Interviewer: The target is a CarD-like/TRCF RNAP-interacting domain-containing protein from Bacillota.

Target sequence: MFKVNDYVVYGSTGVCQITDVVKDEFNSNESEYYVLHPVYNNHSMTIKIPVNNSLMRPVLTKDDVLSLIAAMPDKETSWIDDNKERFNAFKSALKSHQDEELIKIIKTIYLQKQAQAAVNKKLTKTDEDLMNAAERQLYEEFAIALNISPGEVVPYINEYILNLEKHNSEKNINISPSTSQI

Starting minibinder: HLSPDKSRSRIFLTFKRVDVRKELRRLARLGKEDPKNRAKYEKQYGEAQAELAELRRQHDAVQ

Predicted starting complex, target first:
Amino acid sequence: MFKVNDYVVYGSTGVCQITDVVKDEFNSNESEYYVLHPVYNNHSMTIKIPVNNSLMRPVLTKDDVLSLIAAMPDKETSWIDDNKERFNAFKSALKSHQDEELIKIIKTIYLQKQAQAAVNKKLTKTDEDLMNAAERQLYEEFAIALNISPGEVVPYINEYILNLEKHNSEKNINISPSTSQI
Amino acid sequence: HLSPDKSRSRIFLTFKRVDVRKELRRLARLGKEDPKNRAKYEKQYGEAQAELAELRRQHDAVQ
Repeated sequence: MFKVNDYVVYGSTGVCQITDVVKDEFNSNESEYYVLHPVYNNHSMTIKIPVNNSLMRPVLTKDDVLSLIAAMPDKETSWIDDNKERFNAFKSALKSHQDEELIKIIKTIYLQKQAQAAVNKKLTKTDEDLMNAAERQLYEEFAIALNISPGEVVPYINEYILNLEKHNSEKNINISPSTSQI
Repeated sequence: HLSPDKSRSRIFLTFKRVDVRKELRRLARLGKEDPKNRAKYEKQYGEAQAELAELRRQHDAVQ
């Protein structure tokens, strides 16, 4: 299924690389397992998991990532006022390890950060930590999929969206409301 | 090379620019479909154009 050198997302550990596929010949079931190493954190850690483990998924393709980036401006967000309910929703999204869910909470929290700043208020430490954790998961996966460093991901996203908007402006003529058709 | 907060500010300003351009297209369409209210849409269109120009300036000023 997965091969040596493949990149996967493994739960909360994040992006790992498969460094070996090993048969356990001393076990009565003779099962195979993957050897994983985290790419960005705890580089010395070795993780061994069975080949049928459901917590592992492939890193998205470049095309999948570009589609997610193109959809970011249109991503719907909602801020939950109750602190407990909000924490549970954000934590659930973070634990899903799904990039669409991570994008949603990052955008939701950042929009609220801007709204609170306008009235001289700050995000709670909890909300800021959740945004940071979601960004770390998302940008590490995007970095692998795009074959760039994690620090290059946000500039890449920004330029990609601006280029899409530039092409839309060149194709569409903005006609003011005062322009009438007779 | 931007700090995390500056990087977030730029991408967020880019998202807002996309939203304002959608609003410009919506107001232009309403001016054609609902000419009874055209003066209102023209005023809102001008306000949105000013917002777009300010967002572009803010985006380009992040360093």

Designer: All structures and binding outcomes here are computed predictions, not measurements.

Interviewer: How does a variant with p.Ile11His, p.Phe15Glu, p.Arg17Lys and p.Arg21His bind compared with the starting binder, our template?

Designer: Far more weakly, by prediction, with no reliable pose. In the template's first helix, Ile11 rests against target Val154, Ile157 and Asn158, and Phe15 against Met72, Pro73, Lys107 and Ile161. Arg21 pairs with target Glu165, which Arg17 only grazes. Polar replacements probably suit those largely hydrophobic patches poorly, though no single mutation can be blamed.

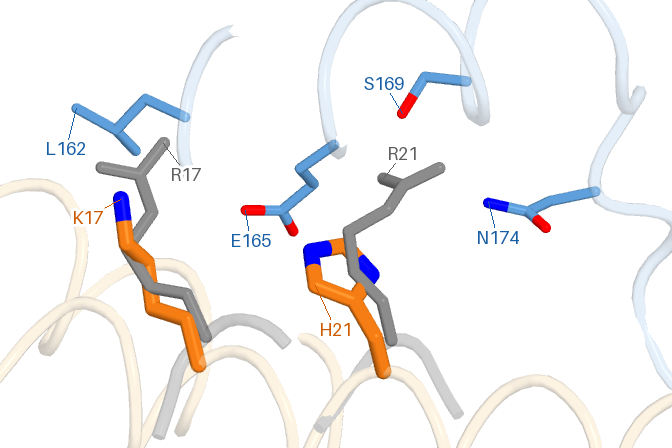
p.Arg21His and p.Arg17Lys overlaid on the template's pose, with old side chains gray, new ones orange, and target Leu162, Glu165 and Ser169 blue. Each close-up shows one of several predicted models, with close polar atoms joined by dashes; a bond that most other predictions lack is treated as absent in the text.

Interviewer: Would p.Tyr45Gln hold the target more firmly?

Designer: No, the predicted hold is about the same, so the template stays. This second-helix position trades target Ser176 and Pro177 for Ile175. The pose shifts, and binder Arg38 and Tyr41 leave Pro177 while Arg56 reaches target Ile182, perhaps compensating.

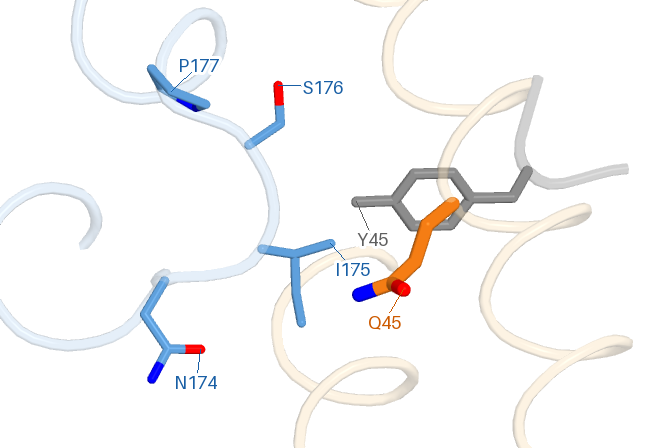
p.Tyr45Gln beside target Ile175, Ser176 and Pro177.

Interviewer: Is the binder improved by p.Arg8Tyr, p.Ile11Val, p.Arg17Trp and p.Lys22Ala?

Designer: It appears not; predicted binding is far worse, and no dependable pose emerges. Binder Arg8 and Lys22 give up the charges that pair with target Glu135 and Asp74, while the packed position 11 shrinks and the peripheral position 17 grows. Their effects cannot be separated.

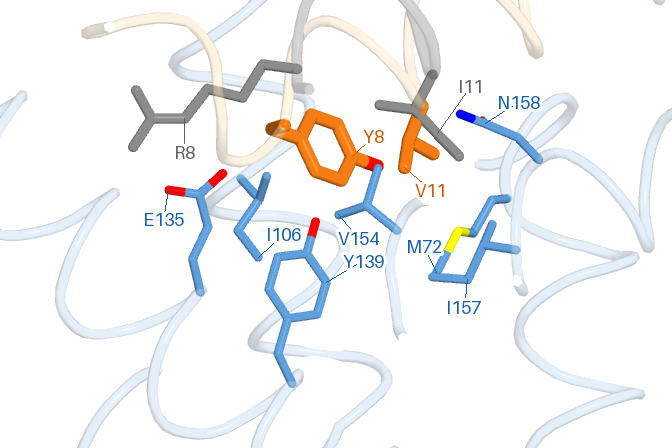
p.Arg8Tyr and p.Ile11Val near target Glu135, Val154 and Ile157.

Interviewer: Tell me whether p.Ser7Asp leaves binding better or worse.

Designer: Far better in the prediction, making this the template. Aspartate keeps serine's contact with target Val154 and adds Pro155. Nearby, binder Ser9 switches its hydrogen bond from target Tyr110 to Gln114, and Ile11 replaces Phe12 against Tyr110. With no new salt bridge, the gain may reflect how the helix settles.

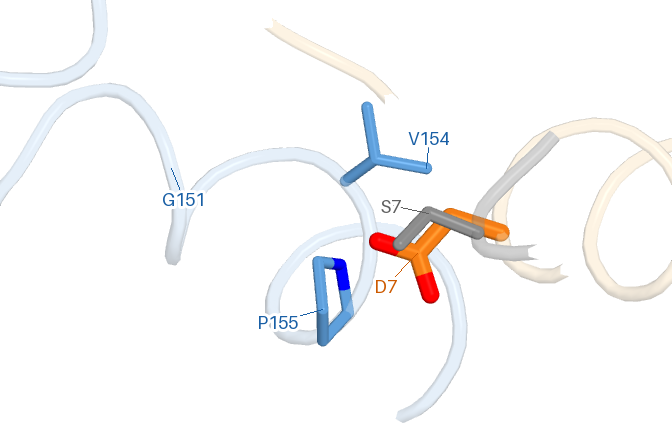
p.Ser7Asp beside target Gly151, Val154 and Pro155.

Interviewer: Describe binding with p.Ser3Asn, p.Arg8Leu and p.Thr14Leu.

Designer: It is predicted to be weaker than the template's. Binder Leu8 still meets target Tyr110, but lacks arginine's contacts with Met131, Asn132 and Glu135. Leu14 keeps threonine's packing but has no hydroxyl to bond with target Asn158. Loop position 3 has little contact either way. The lost polar bonds may contribute, though none is tested alone here.

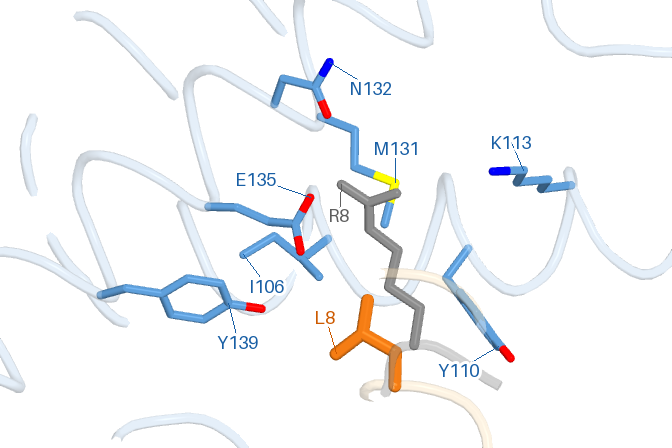
p.Arg8Leu among target Tyr110, Met131, Asn132 and Glu135.

Interviewer: With p.Asp5Ser, p.Arg10Lys, p.Ile11Tyr and p.Arg25Phe, would the grip be firmer?

Designer: No, the computed grip is far weaker, and the binder cannot be placed with confidence. Arg10 and Arg25 only skim the target in the template. Likelier causes are removing binder Asp5's salt bridge to target Lys113 and putting a large ring where Ile11 fits against Tyr110, Val154 and Ile157.

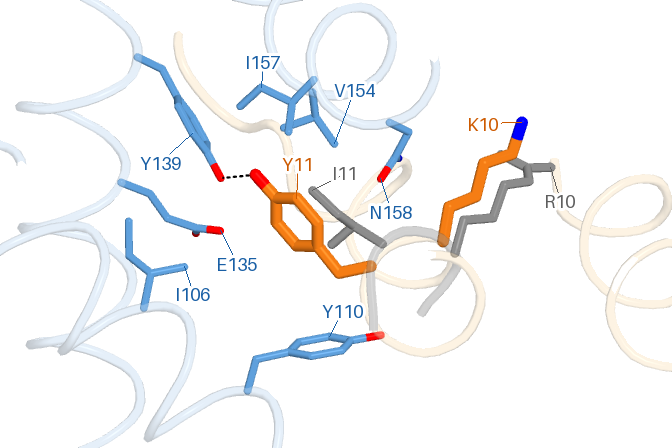
p.Ile11Tyr and p.Arg10Lys near target Tyr110, Val154, Ile157 and Asn158.

Interviewer: Does p.Ile11Lys alone improve the binder?

Designer: It appears not; modelled binding worsens greatly. Lysine gains a salt bridge to target Glu135 and a hydrogen bond to Tyr139, but loses Ile157. I infer that these bonds cannot repay the cost of placing a charge at a hydrophobic site.

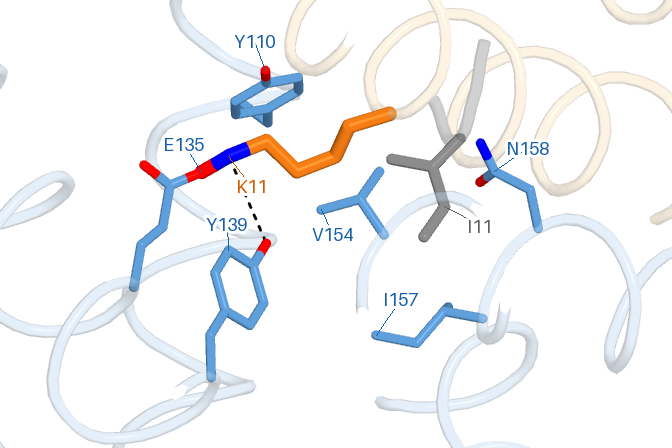
p.Ile11Lys among target Glu135, Tyr139, Val154 and Ile157.

Interviewer: Is binding better or worse with p.Leu2Lys, p.Asp7Ile and p.Arg21Tyr?

Designer: Far worse, as predicted, without a trustworthy pose. In the template, Leu2 lies against target Arg136 and Pro150, Asp7 against Val154 and Pro155, and Arg21 contacts Glu165 and Ser169. Lysine might repel that target arginine, but any of these mutations could be responsible.

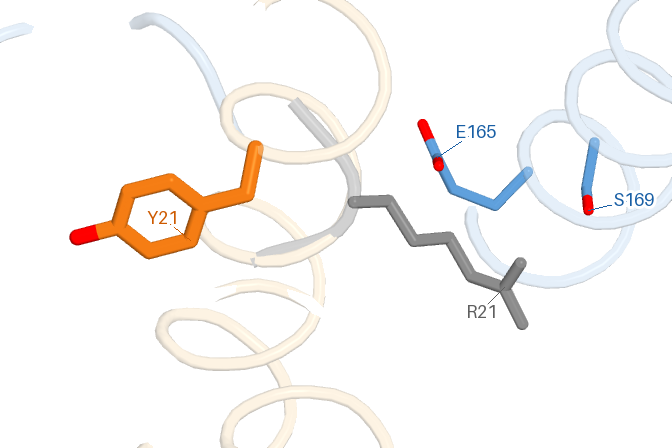
p.Arg21Tyr overlaid on the template's pose, near target Glu165 and Ser169.

Interviewer: How does the variant with p.Ile11Leu, p.Phe12Ala and p.Leu13Tyr compare?

Designer: It is predicted to bind more tightly and becomes the template. Binder Leu11 keeps isoleucine's partners and adds target Asn158. Ala12 gives up target Leu111 but touches Tyr110 and Gln114, and Tyr13 reaches Gln114 where leucine has no lasting contact. Binder Lys16 now meets Leu111 and hydrogen-bonds to Gln114, possibly using room left by phenylalanine. The credit belongs to the combination.

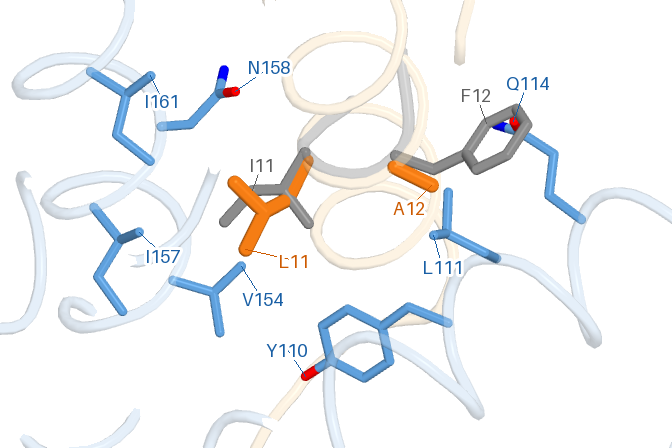
p.Ile11Leu and p.Phe12Ala against target Tyr110, Leu111, Gln114 and Ile157.

Interviewer: Would p.Ser3His, p.Asp7Lys and p.Leu27Gln give a firmer hold?

Designer: No, a looser one is expected. Binder Lys7 retains target Val154 and Pro155 and adds a hydrogen bond to the Gly151 backbone, while positions 3 and 27 stay marginal. Elsewhere, binder Leu2 leaves target Arg136 and His59 loses its bond to Asn158. Contacts at the mutated positions do not explain the decline.

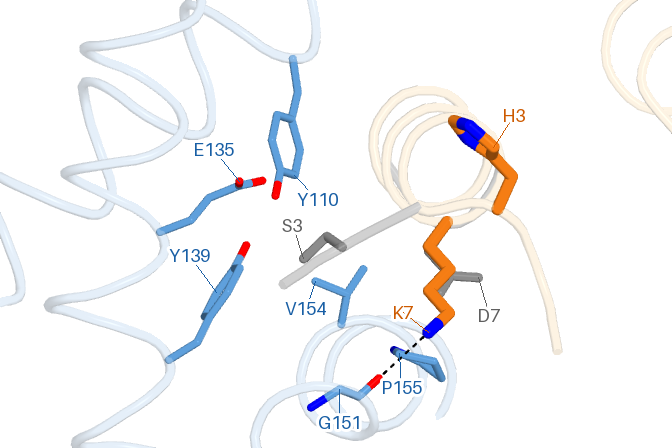
p.Asp7Lys and p.Ser3His near target Tyr139, Gly151, Val154 and Pro155.

Interviewer: Is the binder improved by p.Asp7Ser, p.Ser9Glu, p.Arg17Ile and p.Arg21Gly?

Designer: It appears so; predicted binding strengthens, and this becomes the template. Binder Ile17 settles against target Leu162, which arginine only brushes. Ser7 keeps target Val154 and Pro155, Glu9 keeps the backbone hydrogen bond to Gln114, and position 21 hardly reaches Glu165 before or after. Binder His59 also gains Leu162, and Arg25 gains target Asn172. Hydrophobic cover of Leu162 is a plausible cause, and aspartate at 7 appears dispensable in this setting.

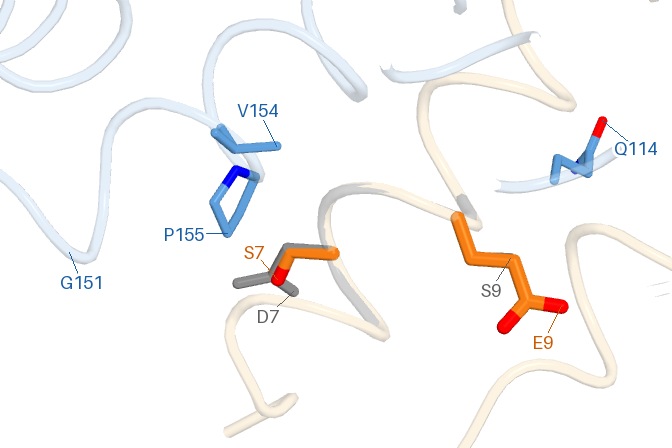
p.Asp7Ser and p.Ser9Glu beside target Gln114, Val154 and Pro155.

Interviewer: Does p.Arg10Ser leave binding better or worse?

Designer: Neither; predicted binding looks about equal. Serine hydrogen-bonds to target Asn158, which arginine merely skims. That bond may just replace one with water. The template keeps Arg10.

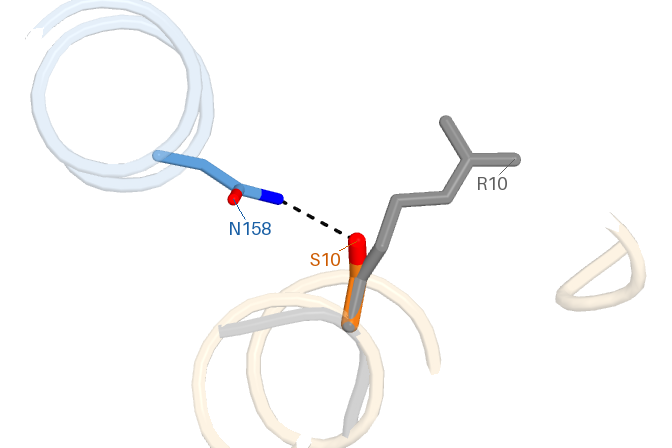
p.Arg10Ser beside target Asn158.

Interviewer: Describe how the p.Arg8Val variant binds.

Designer: Much as the template does, in the prediction. Valine stays against target Tyr110 while losing Met131 and the salt bridge with Glu135. That bridge seems expendable here, which cautions against blaming position 8 alone for the earlier combined variants.

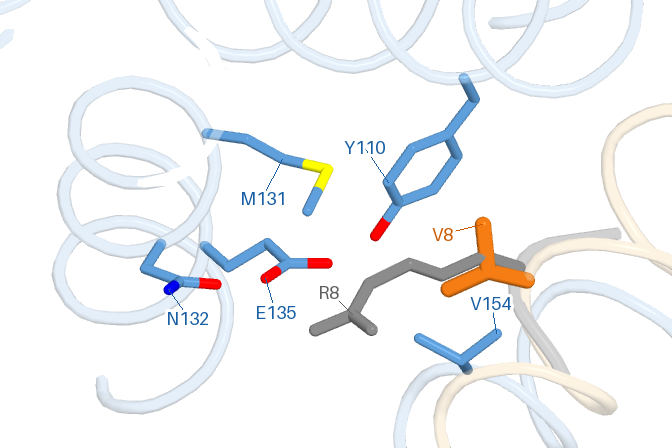
p.Arg8Val near target Tyr110, Met131 and Glu135.

Interviewer: With p.Leu11Tyr, would the binder hold on more firmly?

Designer: No, less firmly, as modelled. Tyrosine keeps target Tyr110, Val154 and Ile157 but loses Asn158, and binder Ser7 comes away from Val154. The ring is probably too bulky for the helix to sit snugly.

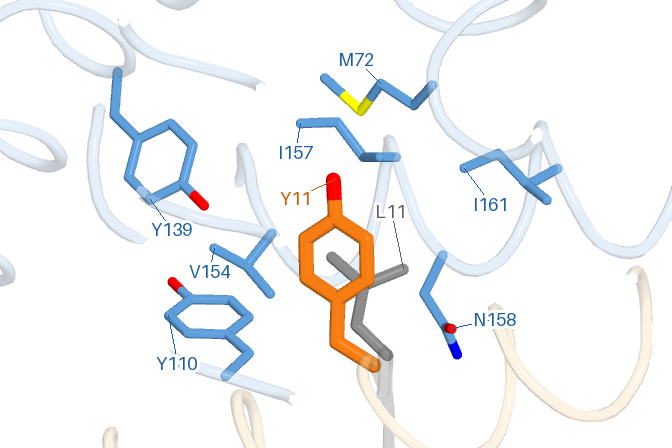
p.Leu11Tyr among target Tyr110, Val154, Ile157 and Asn158.

Interviewer: Is p.Pro35Leu an improvement?

Designer: It appears not; predicted binding hardly changes. This binder loop position goes from no stable contact to grazing target Gln181, presumably too little for leucine to matter. Binder Glu42 loses its hydrogen bond to target Ser178 at no evident cost.

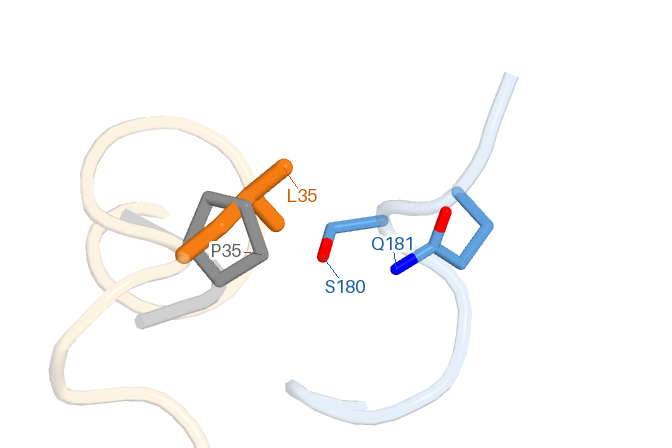
p.Pro35Leu near target Ser180 and Gln181.

Interviewer: Tell me whether p.Gly31His, p.Pro35Gln and p.Arg38Phe leave binding better or worse.

Designer: Far worse, by prediction. Binder His31 gains target Ile175 and Gln35 brushes Ser178, but Phe38 loses arginine's contact with Pro177. Binder Ala28, Tyr41 and Glu42 also lose contacts along target Ser176 to Ser178. Replacing glycine near the first helix's end might disturb the turn, but that mutation is not isolated.

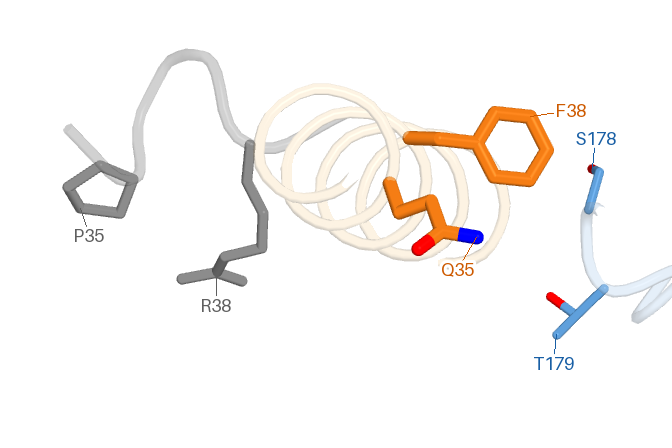
p.Arg38Phe and p.Pro35Gln near target Ser178 and Thr179, with the template overlaid on the variant's pose.

Interviewer: How does p.Arg38Gln alone compare with the template?

Designer: Its computed binding is about the same. Glutamine exchanges target Pro177 for Ser178 and Gln181, so this second-helix position does not seem to require arginine or its charge.

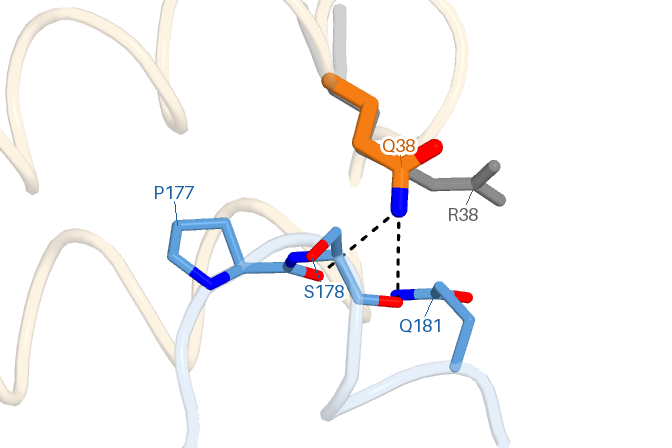
p.Arg38Gln beside target Pro177, Ser178 and Gln181.

Interviewer: Would p.Lys22Gln, p.Ala28Lys and p.Lys32Ala make the hold firmer?

Designer: No, it is predicted to be about as firm, so the template stands. Binder Gln22 replaces the salt bridge to target Asp74 with a hydrogen bond, perhaps an adequate substitute. Lys28 only grazes target Ile175 and Ser176, where alanine sits closely, and position 32 remains at the fringe.

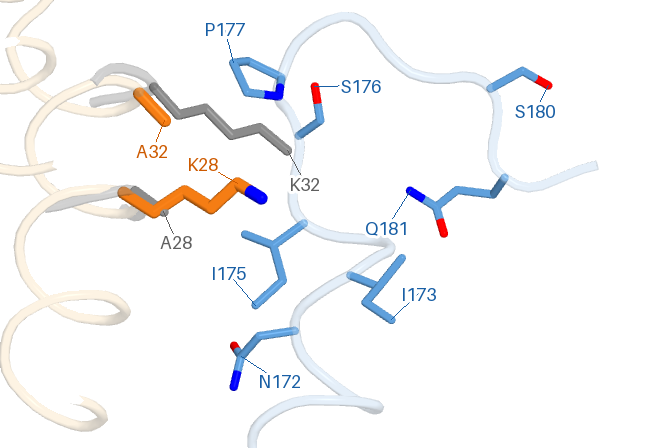
p.Ala28Lys and p.Lys32Ala near target Ile175, Ser176, Pro177 and Gln181.

Interviewer: Which design ranks best overall?

Designer: The template carrying p.Ser9Glu, p.Ile11Leu, p.Phe12Ala, p.Leu13Tyr, p.Arg17Ile and p.Arg21Gly, with position 7 back at serine. It is predicted to bind far better than the start, with a confidently modelled interface.

Its sequence: HLSPDKSRERLAYTFKIVDVGKELRRLARLGKEDPKNRAKYEKQYGEAQAELAELRRQHDAVQ

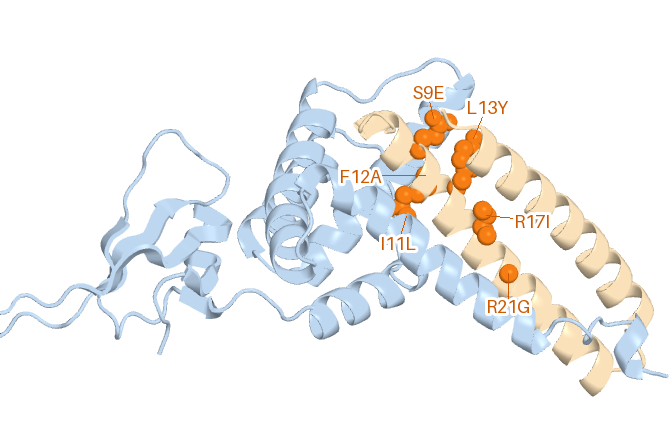
The whole complex, with the target pale blue, the binder pale orange, and side chains that differ from the start as orange spheres.

Interviewer: What does this target want from a binder?

Designer: The predictions favor a first helix with a medium-sized aliphatic side chain at position 11, leucine or isoleucine, against target Tyr110, Val154 and Ile157. They favor Ala12 with Tyr13, alongside Lys16, around target Leu111 and Gln114, and Ile17 on Leu162, though only as parts of combinations. The best design also keeps aromatic Phe15 against target Met72 and Pro73, Thr14 bonded to Asn158, and Asp5 paired with Lys113, none of them tested singly. Binder position 7 does well with a small polar residue reaching target Val154 and Pro155.

Binder positions 8, 10, 35, 38 and 45 each tolerate a single mutation. The predictions disfavor a charge or a large ring at 11, and the combined mutations around the turn that loosen contact with target Ser176 to Ser178. They show little reward for simply adding a hydrogen bond or salt bridge, especially at the expense of hydrophobic fit.